# Shaping a nanobody against a DUF192 domain

How can a binder cover oily side chains without stranding the charges and backbone groups that lie among them? That is the problem posed by this loop-rich site on the DUF192 domain-containing protein of Alloalcanivorax marinus. Shedding water helps a nonpolar surface, but a buried polar group needs a new partner.

Target sequence: MGDPQRPVRVEVASTPEQRARGLMERDRLAADAGMLFRFDPPAPAEQGFYMYRTRIPLDIAFLDADGRILDIQTMTPCDSRVAVLCRVYRPGQGYHQALEVNAGYFQRHGIRPGDRVHPARGDTCR

Starting nanobody: EVQLVESGGGLVQPGGSLRLSCAASGRTDGFNVMGWYRQAPGKGRELVAGINTADGGIGYADSVKGRFTISRDNAKNTLYLQMNSLRPEDTAVYYCAFELVSPHIYDPNQPKYWGQGTLVTVSS

Co-folded model of the target and the binder:
Amino acid sequence: MGDPQRPVRVEVASTPEQRARGLMERDRLAADAGMLFRFDPPAPAEQGFYMYRTRIPLDIAFLDADGRILDIQTMTPCDSRVAVLCRVYRPGQGYHQALEVNAGYFQRHGIRPGDRVHPARGDTCR
Amino acid sequence: EVQLVESGGGLVQPGGSLRLSCAASGRTDGFNVMGWYRQAPGKGRELVAGINTADGGIGYADSVKGRFTISRDNAKNTLYLQMNSLRPEDTAVYYCAFELVSPHIYDPNQPKYWGQGTLVTVSS
């Protein structure tokens, strides 16, 4: 398959502080932008994501170490003032990475579980 | 290390009220959520009310909204749960918990401390 791929420009969240902030309190995310979360050691199956203080709906792709998409979910903002009352989004298996993008991004581009996200130079992924 | 001790449980008739207290001793400055959980027989623990200690934000589970009120005193060493209009389904052991929560990441291994629990029985 030789079709060109569109890059996603990502901020990378590798530290606990960066992951805890995520995309919280943003009013918008550019159409081809996202955030790549990296977990070392890998996240266990029970670990997931809250939408606490996240103002925009997001899609999330949970990734293995090689960038294979394990699961894709659409996440909606949580209104609670206490994060532990928010819904937890998790794939039900261990994962090494997660990619957050605007809601609907994966469907619009025909991206499905089993597809791979490849690193590109700098802060982009495909 | 923090130690948490609950008190105020007891037997109450439906429609009644109780006030639970949670006395904290030790270091309390490492936690960003203080809350009340409950565990009915044969069920898991569920959060019923919490306070975000950074901004004072308060949240309630849907099952207790309008009936329960969480608060803490100015010394920040005692957490309260005022329980009004009690129902038989509120029967449970109630625990206070102090937690260090990542606001975007649920981590099941995040630091959390529990008290020993106080039993609330709502029965005619």
């Amino acid at each position: 398959m030789g079709d060109p791929q569109r890059p996603v420009r990502v901020e990378v969240a590798s530290t606990p502080e960066q992951r805890a902030r995520g995309l919280m309190e943003r009013d918008r995310l550019a159409a081809d932008a996202g955030m790549l979360f990296r977990f070392d050691p890998p996240a266990p199956a029970e670990q997931g994501f809250y939408m606490y203080r996240t103002r925009i709906p997001l899609d999330i792709a949970f990734l293995d170490a090689d960038g294979r998409i394990l699961d894709i979910q659409t996440m909606t903002p949580c209104d609670s003032r206490v994060a532990v009352l928010c819904r937890v989004y998790r794939p039900g298996q261990g994962y090494h990475q997660a990619l957050e993008v605007n809601a609907g991004y994966f469907q619009r581009h025909g991206i499905r579980p089993g597809d791979r996200v490849h690193p590109a130079r700098g802060d982009t992924c495909r | 290390e923090v130690q948490l001790v609950e008190s105020g449980g007891g037997l109450v008739q439906p429609g009644g009220s109780l006030r639970l207290s949670c006395a904290a001793s030790g270091r309390t400055d490492g936690f960003n959520v203080m809350g009340w959980y409950r565990q009915a027989p044969g069920k898991g623990r569920e959060l019923v009310a919490g306070i975000n200690t950074a901004d004072g934000g308060i949240g309630y589970a849907d099952s207790v909204k309008g009936r329960f009120t969480i608060s803490r005193d100015n010394a920040k060493n005692t957490l309260y749960l005022q329980m009004n209009s009690l129902r038989p389904e509120d029967t449970a052991v109630y625990y206070c918990a102090f937690e260090l929560v990542s606001p975007h990441i649920y981590d099941p291994n995040q630091p959390k401390y529990w008290g020993q629990g106080t039993l609330v029985t709502v029965s005619s």

Residues are numbered sequentially along each chain, not by an antibody scheme. All structures and effects here are computed, by comparing predicted interfaces, and none is measured.

At the start, the nanobody's CDR3 lies against the target's 19–24 and 46–52 stretches. CDR2 makes polar contacts with target Y52 and R53, while CDR1, CDR3 and the framework share a nonpolar patch at target V82, V84 and L85. Each mutant changes the binder and is compared with the best design so far, which it replaces only if it improves on it.

## CDR3 and its CDR2 neighbor

What does G57N + P103I + Y106M + D107F do?

Prediction: it weakens binding greatly. Binder P103 originally rests against target A20, M24 and Y52, and Y106 against target E46, Y50 and V88, whereas G57 and D107 only graze the surface. Replacing both rings may spoil the fit, but the mutant cannot be placed reliably, so its contacts are unknown.

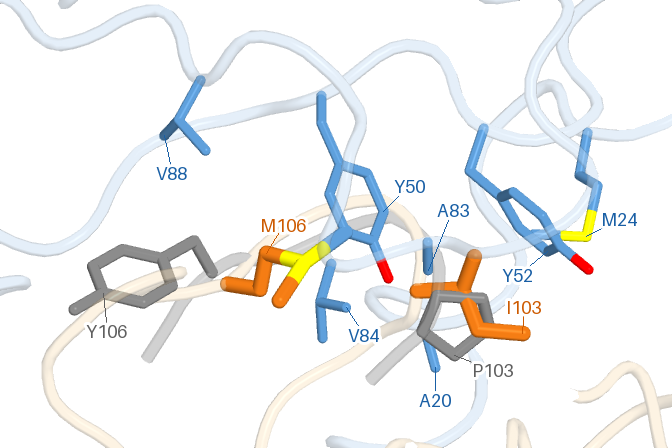
Y106M and P103I near target A20, M24, Y50, Y52 and V88, with old side chains in gray, new ones in orange and target residues in blue. These views use one predicted model apiece and draw its polar contacts as dashes; a bond that most other predictions lack is treated as absent in the text.

Is there room for G50N + S102D?

Prediction: the effect is strongly negative. Binder G50, in CDR2, just brushes target V82, and S102, in CDR3, brushes target A20 and Y50. No trustworthy complex emerges. Added bulk or a poorly solvated charge could be responsible, since a lightly touching residue can still occupy a tight space.

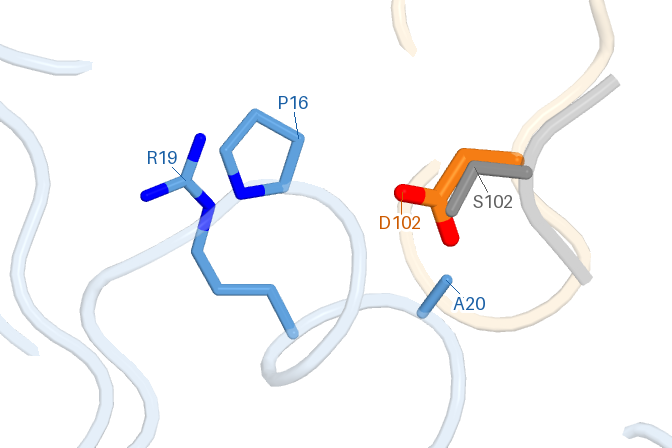
S102D beside target P16, R19 and A20.

How does D55N + I58V + Y106R + D107E fare?

Prediction: it is heavily disfavored. Neutral N55 loses the salt bridge that binder D55 makes with target R53. R106 keeps the backbone hydrogen bond to target G48 and the packing on Y50 and V88, but loses E46. V58 and E107 remain marginal. Binder V33 and P108 gain contacts with target V84 and P44, respectively, apparently too little compensation. The lost charge pair and aromatic ring are both plausible causes.

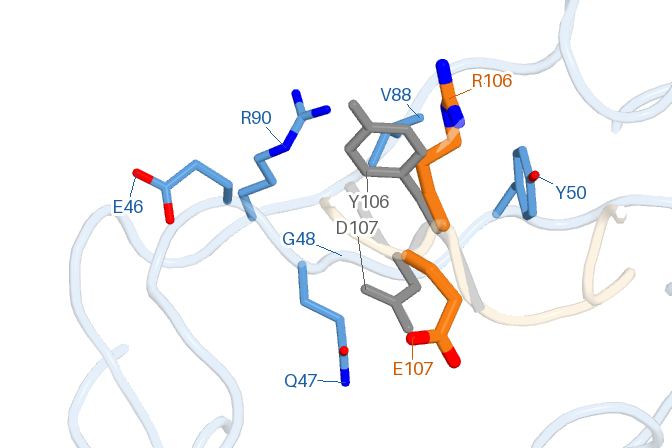
Y106R and D107E among target E46, Q47, G48, Y50, V88 and R90.

What happens with S102D + P103W + H104Y + Y106D?

Prediction: binding is severely weakened. In the starting design, binder H104 hydrogen-bonds to target E100 and the backbones of A20 and Y50, and packs against A20, G22, F37 and F49. The mutant enlarges this residue and P103 while flanking them with acids. Crowding is conceivable, though its placement is too uncertain to tell.

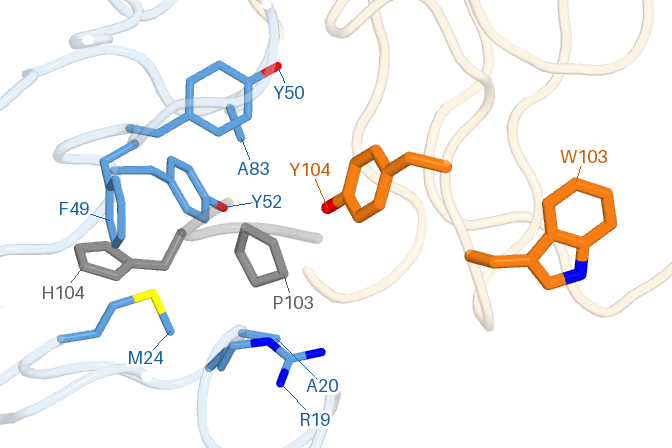
H104Y and P103W near target A20, M24, F49, Y50 and Y52, with the mutant laid onto the earlier design's pose.

And N52T + G57L + P103F + I105R?

Prediction: the combination is very damaging. Binder N52 normally hydrogen-bonds to target Y52, and I105 lies against target R19, Q47 and F49. Threonine shortens the reach of the first, and arginine could bring like charges together at the second. L57 and F103 add bulk. Without a dependable model of the complex, these remain guesses.

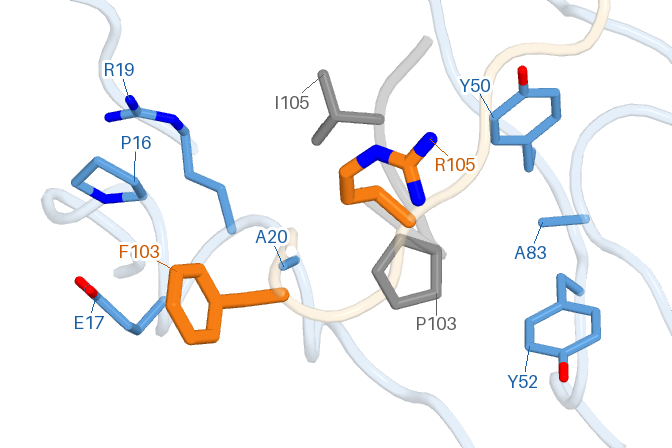
I105R and P103F near target R19, A20, Y50 and Y52, with the mutant superimposed on the earlier design's pose.

## The middle of CDR3

What should we expect of S102N + H104R?

Prediction: it strengthens binding. Binder R104 forms a salt bridge with target E100, where histidine offered a hydrogen bond. It keeps the bonds to the target's Y50 backbone and gains packing on M24, while giving up G22, F37, F49 and the backbone bond to A20. N102 settles against target A20, and binder I105 picks up target F39.

Arginine's long, positive side chain seems well suited to an acid beside nonpolar residues, although N102 may contribute too. Both mutations are carried forward in the new best design so far.

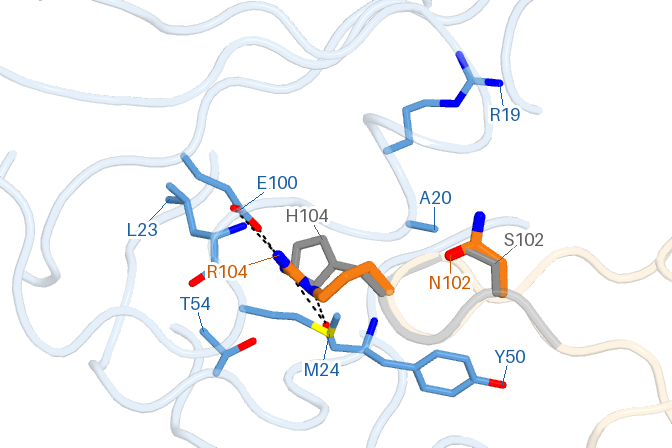
H104R and S102N among target R19, A20, M24, Y50 and E100.

Where does E99D + R104T leave the design?

Prediction: the calculation disfavors it. Binder T104 hydrogen-bonds to the backbones of target R19, A20 and Y50 and packs on A20, F37 and F49, but no longer engages E100 or M24. D99 loses a faint contact with target V84, and binder Y106 loses target E46. The new hydrogen bonds may be a poor exchange for the salt bridge.

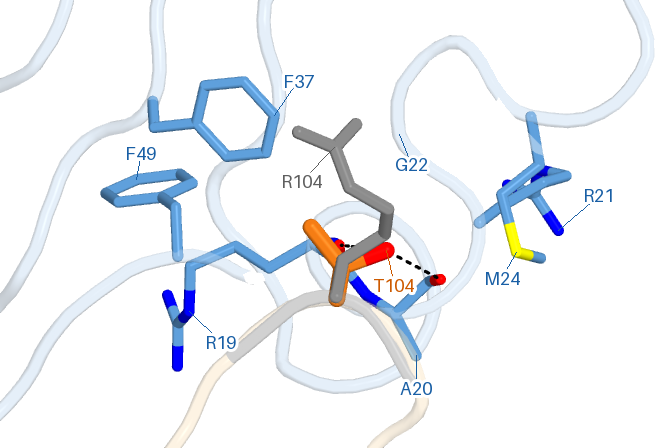
R104T beside target R19, A20, M24, F37 and F49.

What about two methionines, P103M + R104M?

Prediction: the effect is large and negative. Binder M104 retains the packing on target A20 and M24 and one backbone bond to Y50, but cannot pair with E100. M103 keeps only target Y52 of proline's three partners. Length without charge seems insufficient at 104, and losing proline may also loosen the loop.

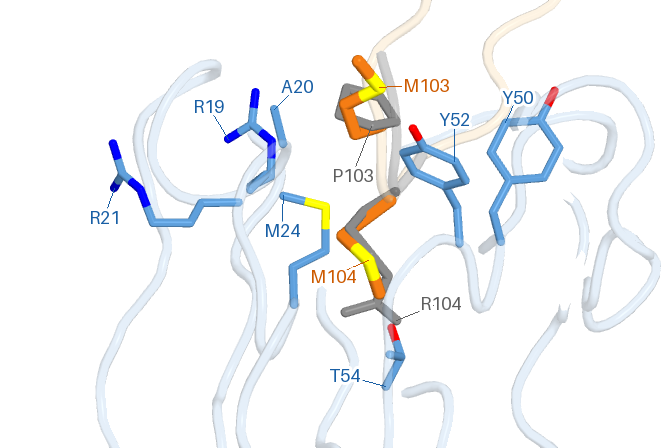
P103M and R104M near target A20, M24, Y50 and Y52.

## The flanks and the valine patch

Does the site accept G57S + Y106T?

Prediction: binding weakens sharply, and the model cannot settle on an arrangement. Threonine is probably too short to cover target E46, Y50 and V88 as binder Y106 does. Yet G57, lying near target R81 and V82, may matter as well, because glycine allows backbone angles that other residues resist.

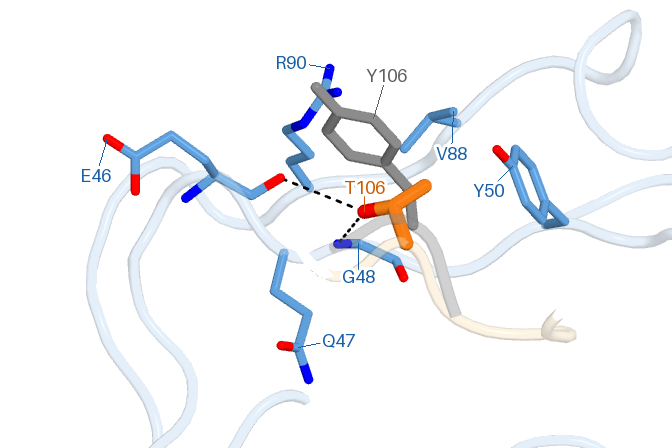
Y106T beside target E46, G48, Y50 and V88.

What comes of adding leucines with V33L + G59L?

Prediction: the pair is strongly disfavored. Binder V33, in CDR1, sits against target V82, and G59, in CDR2, skims target S80, V82 and L85. Leucine matches the patch's nonpolar character but may not fit the space. The mutant's position is too doubtful to confirm a clash.

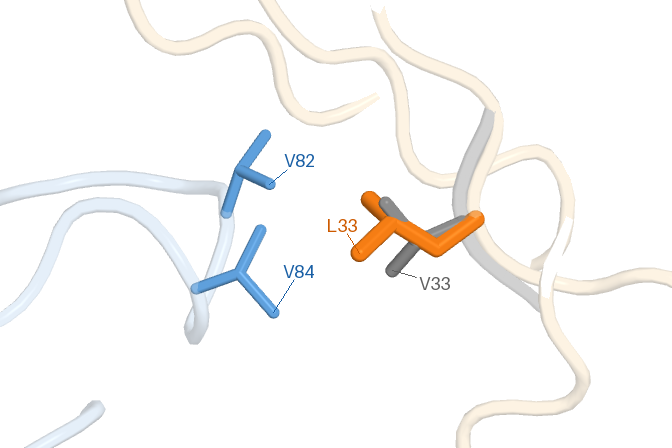
V33L near target V82 and V84, with the mutant laid onto the earlier design's pose.

How is V33P + D107F received?

Prediction: it is highly damaging, with no credible docking. Proline removes a backbone NH and restricts the chain where binder V33 meets target V82. Phenylalanine replaces an acid that lightly touches target Q47. Either might disturb a loop, and their effects cannot be separated.

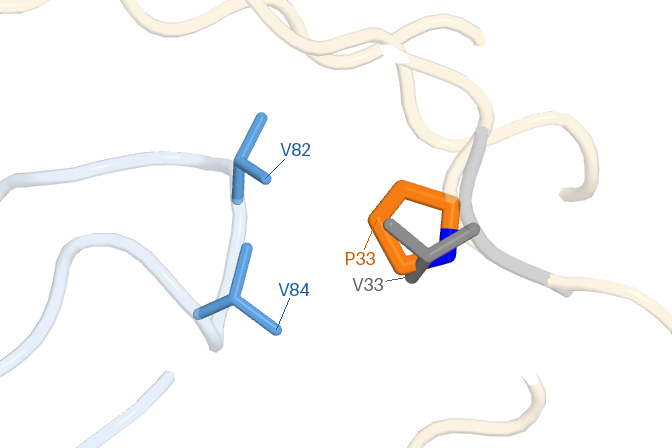
V33P beside target V82 and V84.

## Along the CDR3 contact strip

What if bulk is redistributed by N102Y + I105G?

Prediction: binding is much weaker. Glycine deletes the side chain with which binder I105 covers target F39, Q47 and F49, and tyrosine puts a large ring where N102 meets target A20. A cavity and crowding are reasonable suspicions, but the computed complex is unreliable.

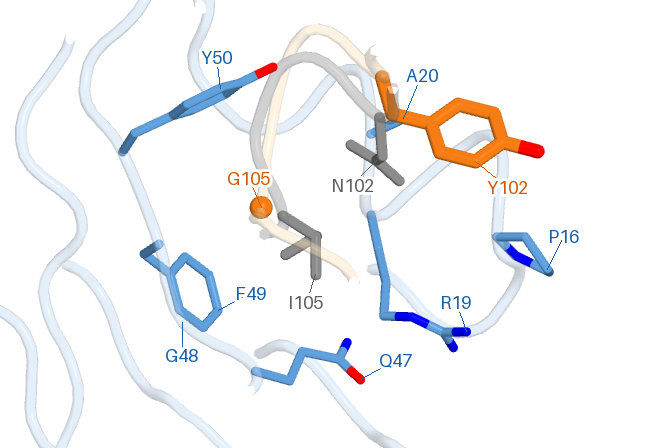
I105G and N102Y near target R19, A20, Q47 and F49.

What follows from I58P + R104H?

Prediction: the effect is negative. Binder H104 regains target G22, F37 and F49, but loses M24 and offers E100 a hydrogen bond in place of a salt bridge. P58 grazes target R81 and V82 as isoleucine did, and binder D55 gains a salt bridge to R81. Since N102 is still present, this supports a role for arginine at 104, though P58 could carry its own cost.

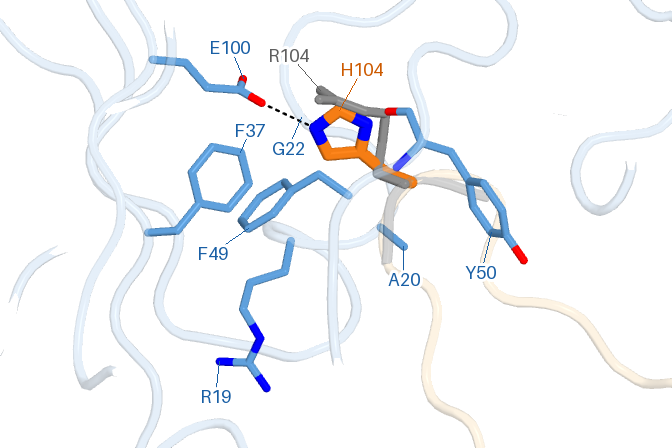
R104H among target A20, G22, F37, F49, Y50 and E100.

Does the calculation notice I51V + I105L?

Prediction: the pair is tolerated, with essentially no change. Binder L105 keeps target F39 and F49 and trades Q47 for R19. In CDR2, V51 remains at the fringe of target V82. A branched nonpolar residue of the same size seems to serve equally well at 105. With no gain, both isoleucines stay.

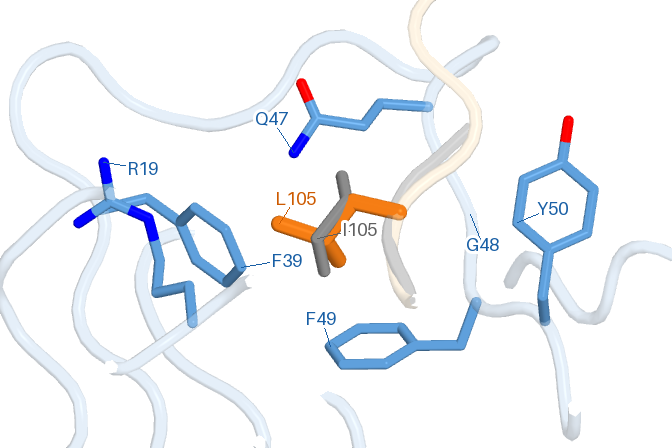
I105L beside target R19, F39, Q47 and F49.

How do V33P + I51E + Y106L + D107G behave together?

Prediction: they are strongly disfavored. Two changes fall near target V82, including a charge in place of nonpolar binder I51. The others remove the ring that meets target Y50 and the acid near target Q47. No convincing complex forms in the model, so no single mutation can be blamed.

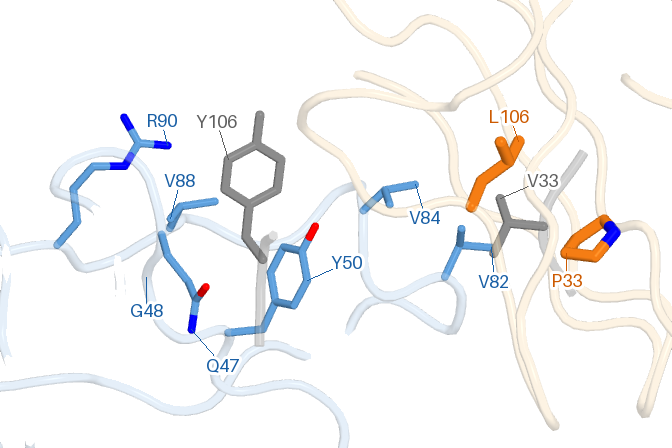
Y106L and V33P near target Y50, V82, V84 and V88, with the mutant overlaid on the earlier design's pose.

## The edges of the interface

What is the effect of E99L + Q110L?

Prediction: it is advantageous. Binder E99 only skims target V84, and neither CDR3 leucine makes a lasting contact with the target, so the contacts do not explain the gain. Better support for the loop, or removal of a charge near the nonpolar patch, is possible. Both mutations join the best design so far.

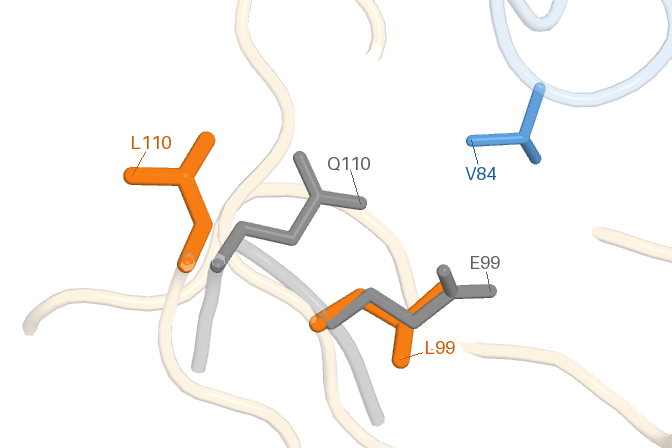
E99L and Q110L, shown with target V84.

What do we make of D29S + A54I + L100V + N102S?

Prediction: binding is strengthened. Binder positions 29, 54 and 100, in CDR1, CDR2 and CDR3 respectively, have no steady target contact before or after. Restoring S102 lightens the contact with target A20, while binder R104 gains a backbone hydrogen bond to that residue. The loop may sit better, but the credit belongs to the group, and all four are kept.

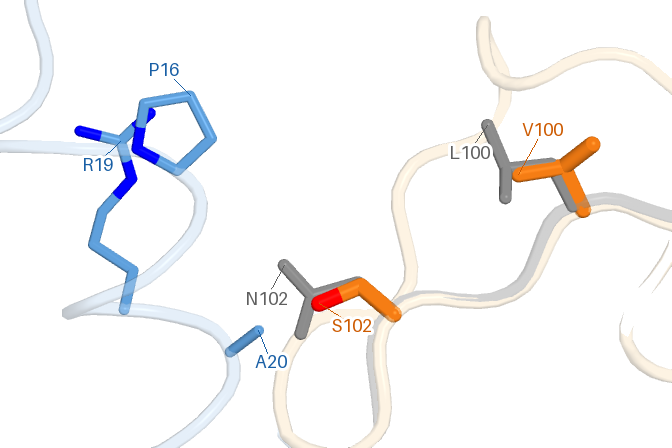
N102S and L100V, shown with target P16, R19 and A20.

## What this target wants

The best design overall carries D29S + A54I + E99L + L100V + H104R + Q110L, with position 102 back at serine. It is predicted to bind far better than the starting nanobody, through a confidently modelled interface.

Final nanobody: EVQLVESGGGLVQPGGSLRLSCAASGRTSGFNVMGWYRQAPGKGRELVAGINTIDGGIGYADSVKGRFTISRDNAKNTLYLQMNSLRPEDTAVYYCAFLVVSPRIYDPNLPKYWGQGTLVTVSS

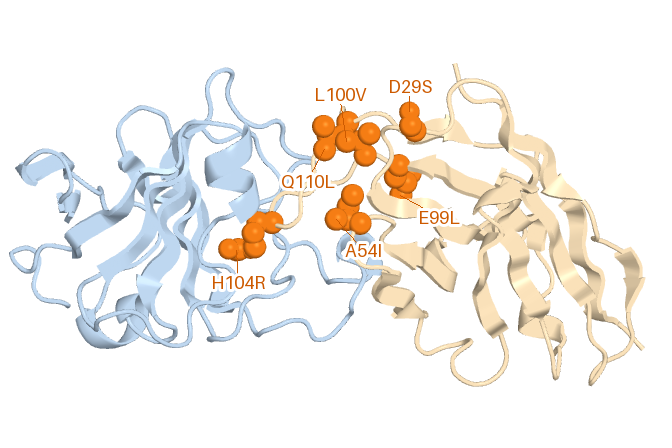
The final complex, with the target in pale blue, the binder in pale orange and side chains that differ from the start as orange spheres.

The predictions favor an interface carried by binder residues 103–106. They keep compact, rigid proline at 103 against target A20, M24 and Y52. At 104 they favor arginine, which pairs with target E100 while its backbone bonds to A20 and Y50. Position 105 suits isoleucine or leucine against target F39 and F49, and 106 retains tyrosine over target Y50 and V88, with a backbone bond to G48.

Around this core, binder N52 and D55 supply a hydrogen bond and a negative charge for target Y52 and R53. Binder V33, L47 and V101 cover the target's V82, V84 and L85 patch with modest aliphatic side chains. Residues with no steady contact can also matter, for reasons the contacts leave open.

The predictions argue against removing the charge at binder 55 or 104, replacing P103, Y106 or V33, making 105 tiny or charged, putting an acid or a large ring at 102, and enlarging the CDR2 glycines. Every mutant combines several mutations, so these cautions are inferences from combinations rather than verdicts on single residues.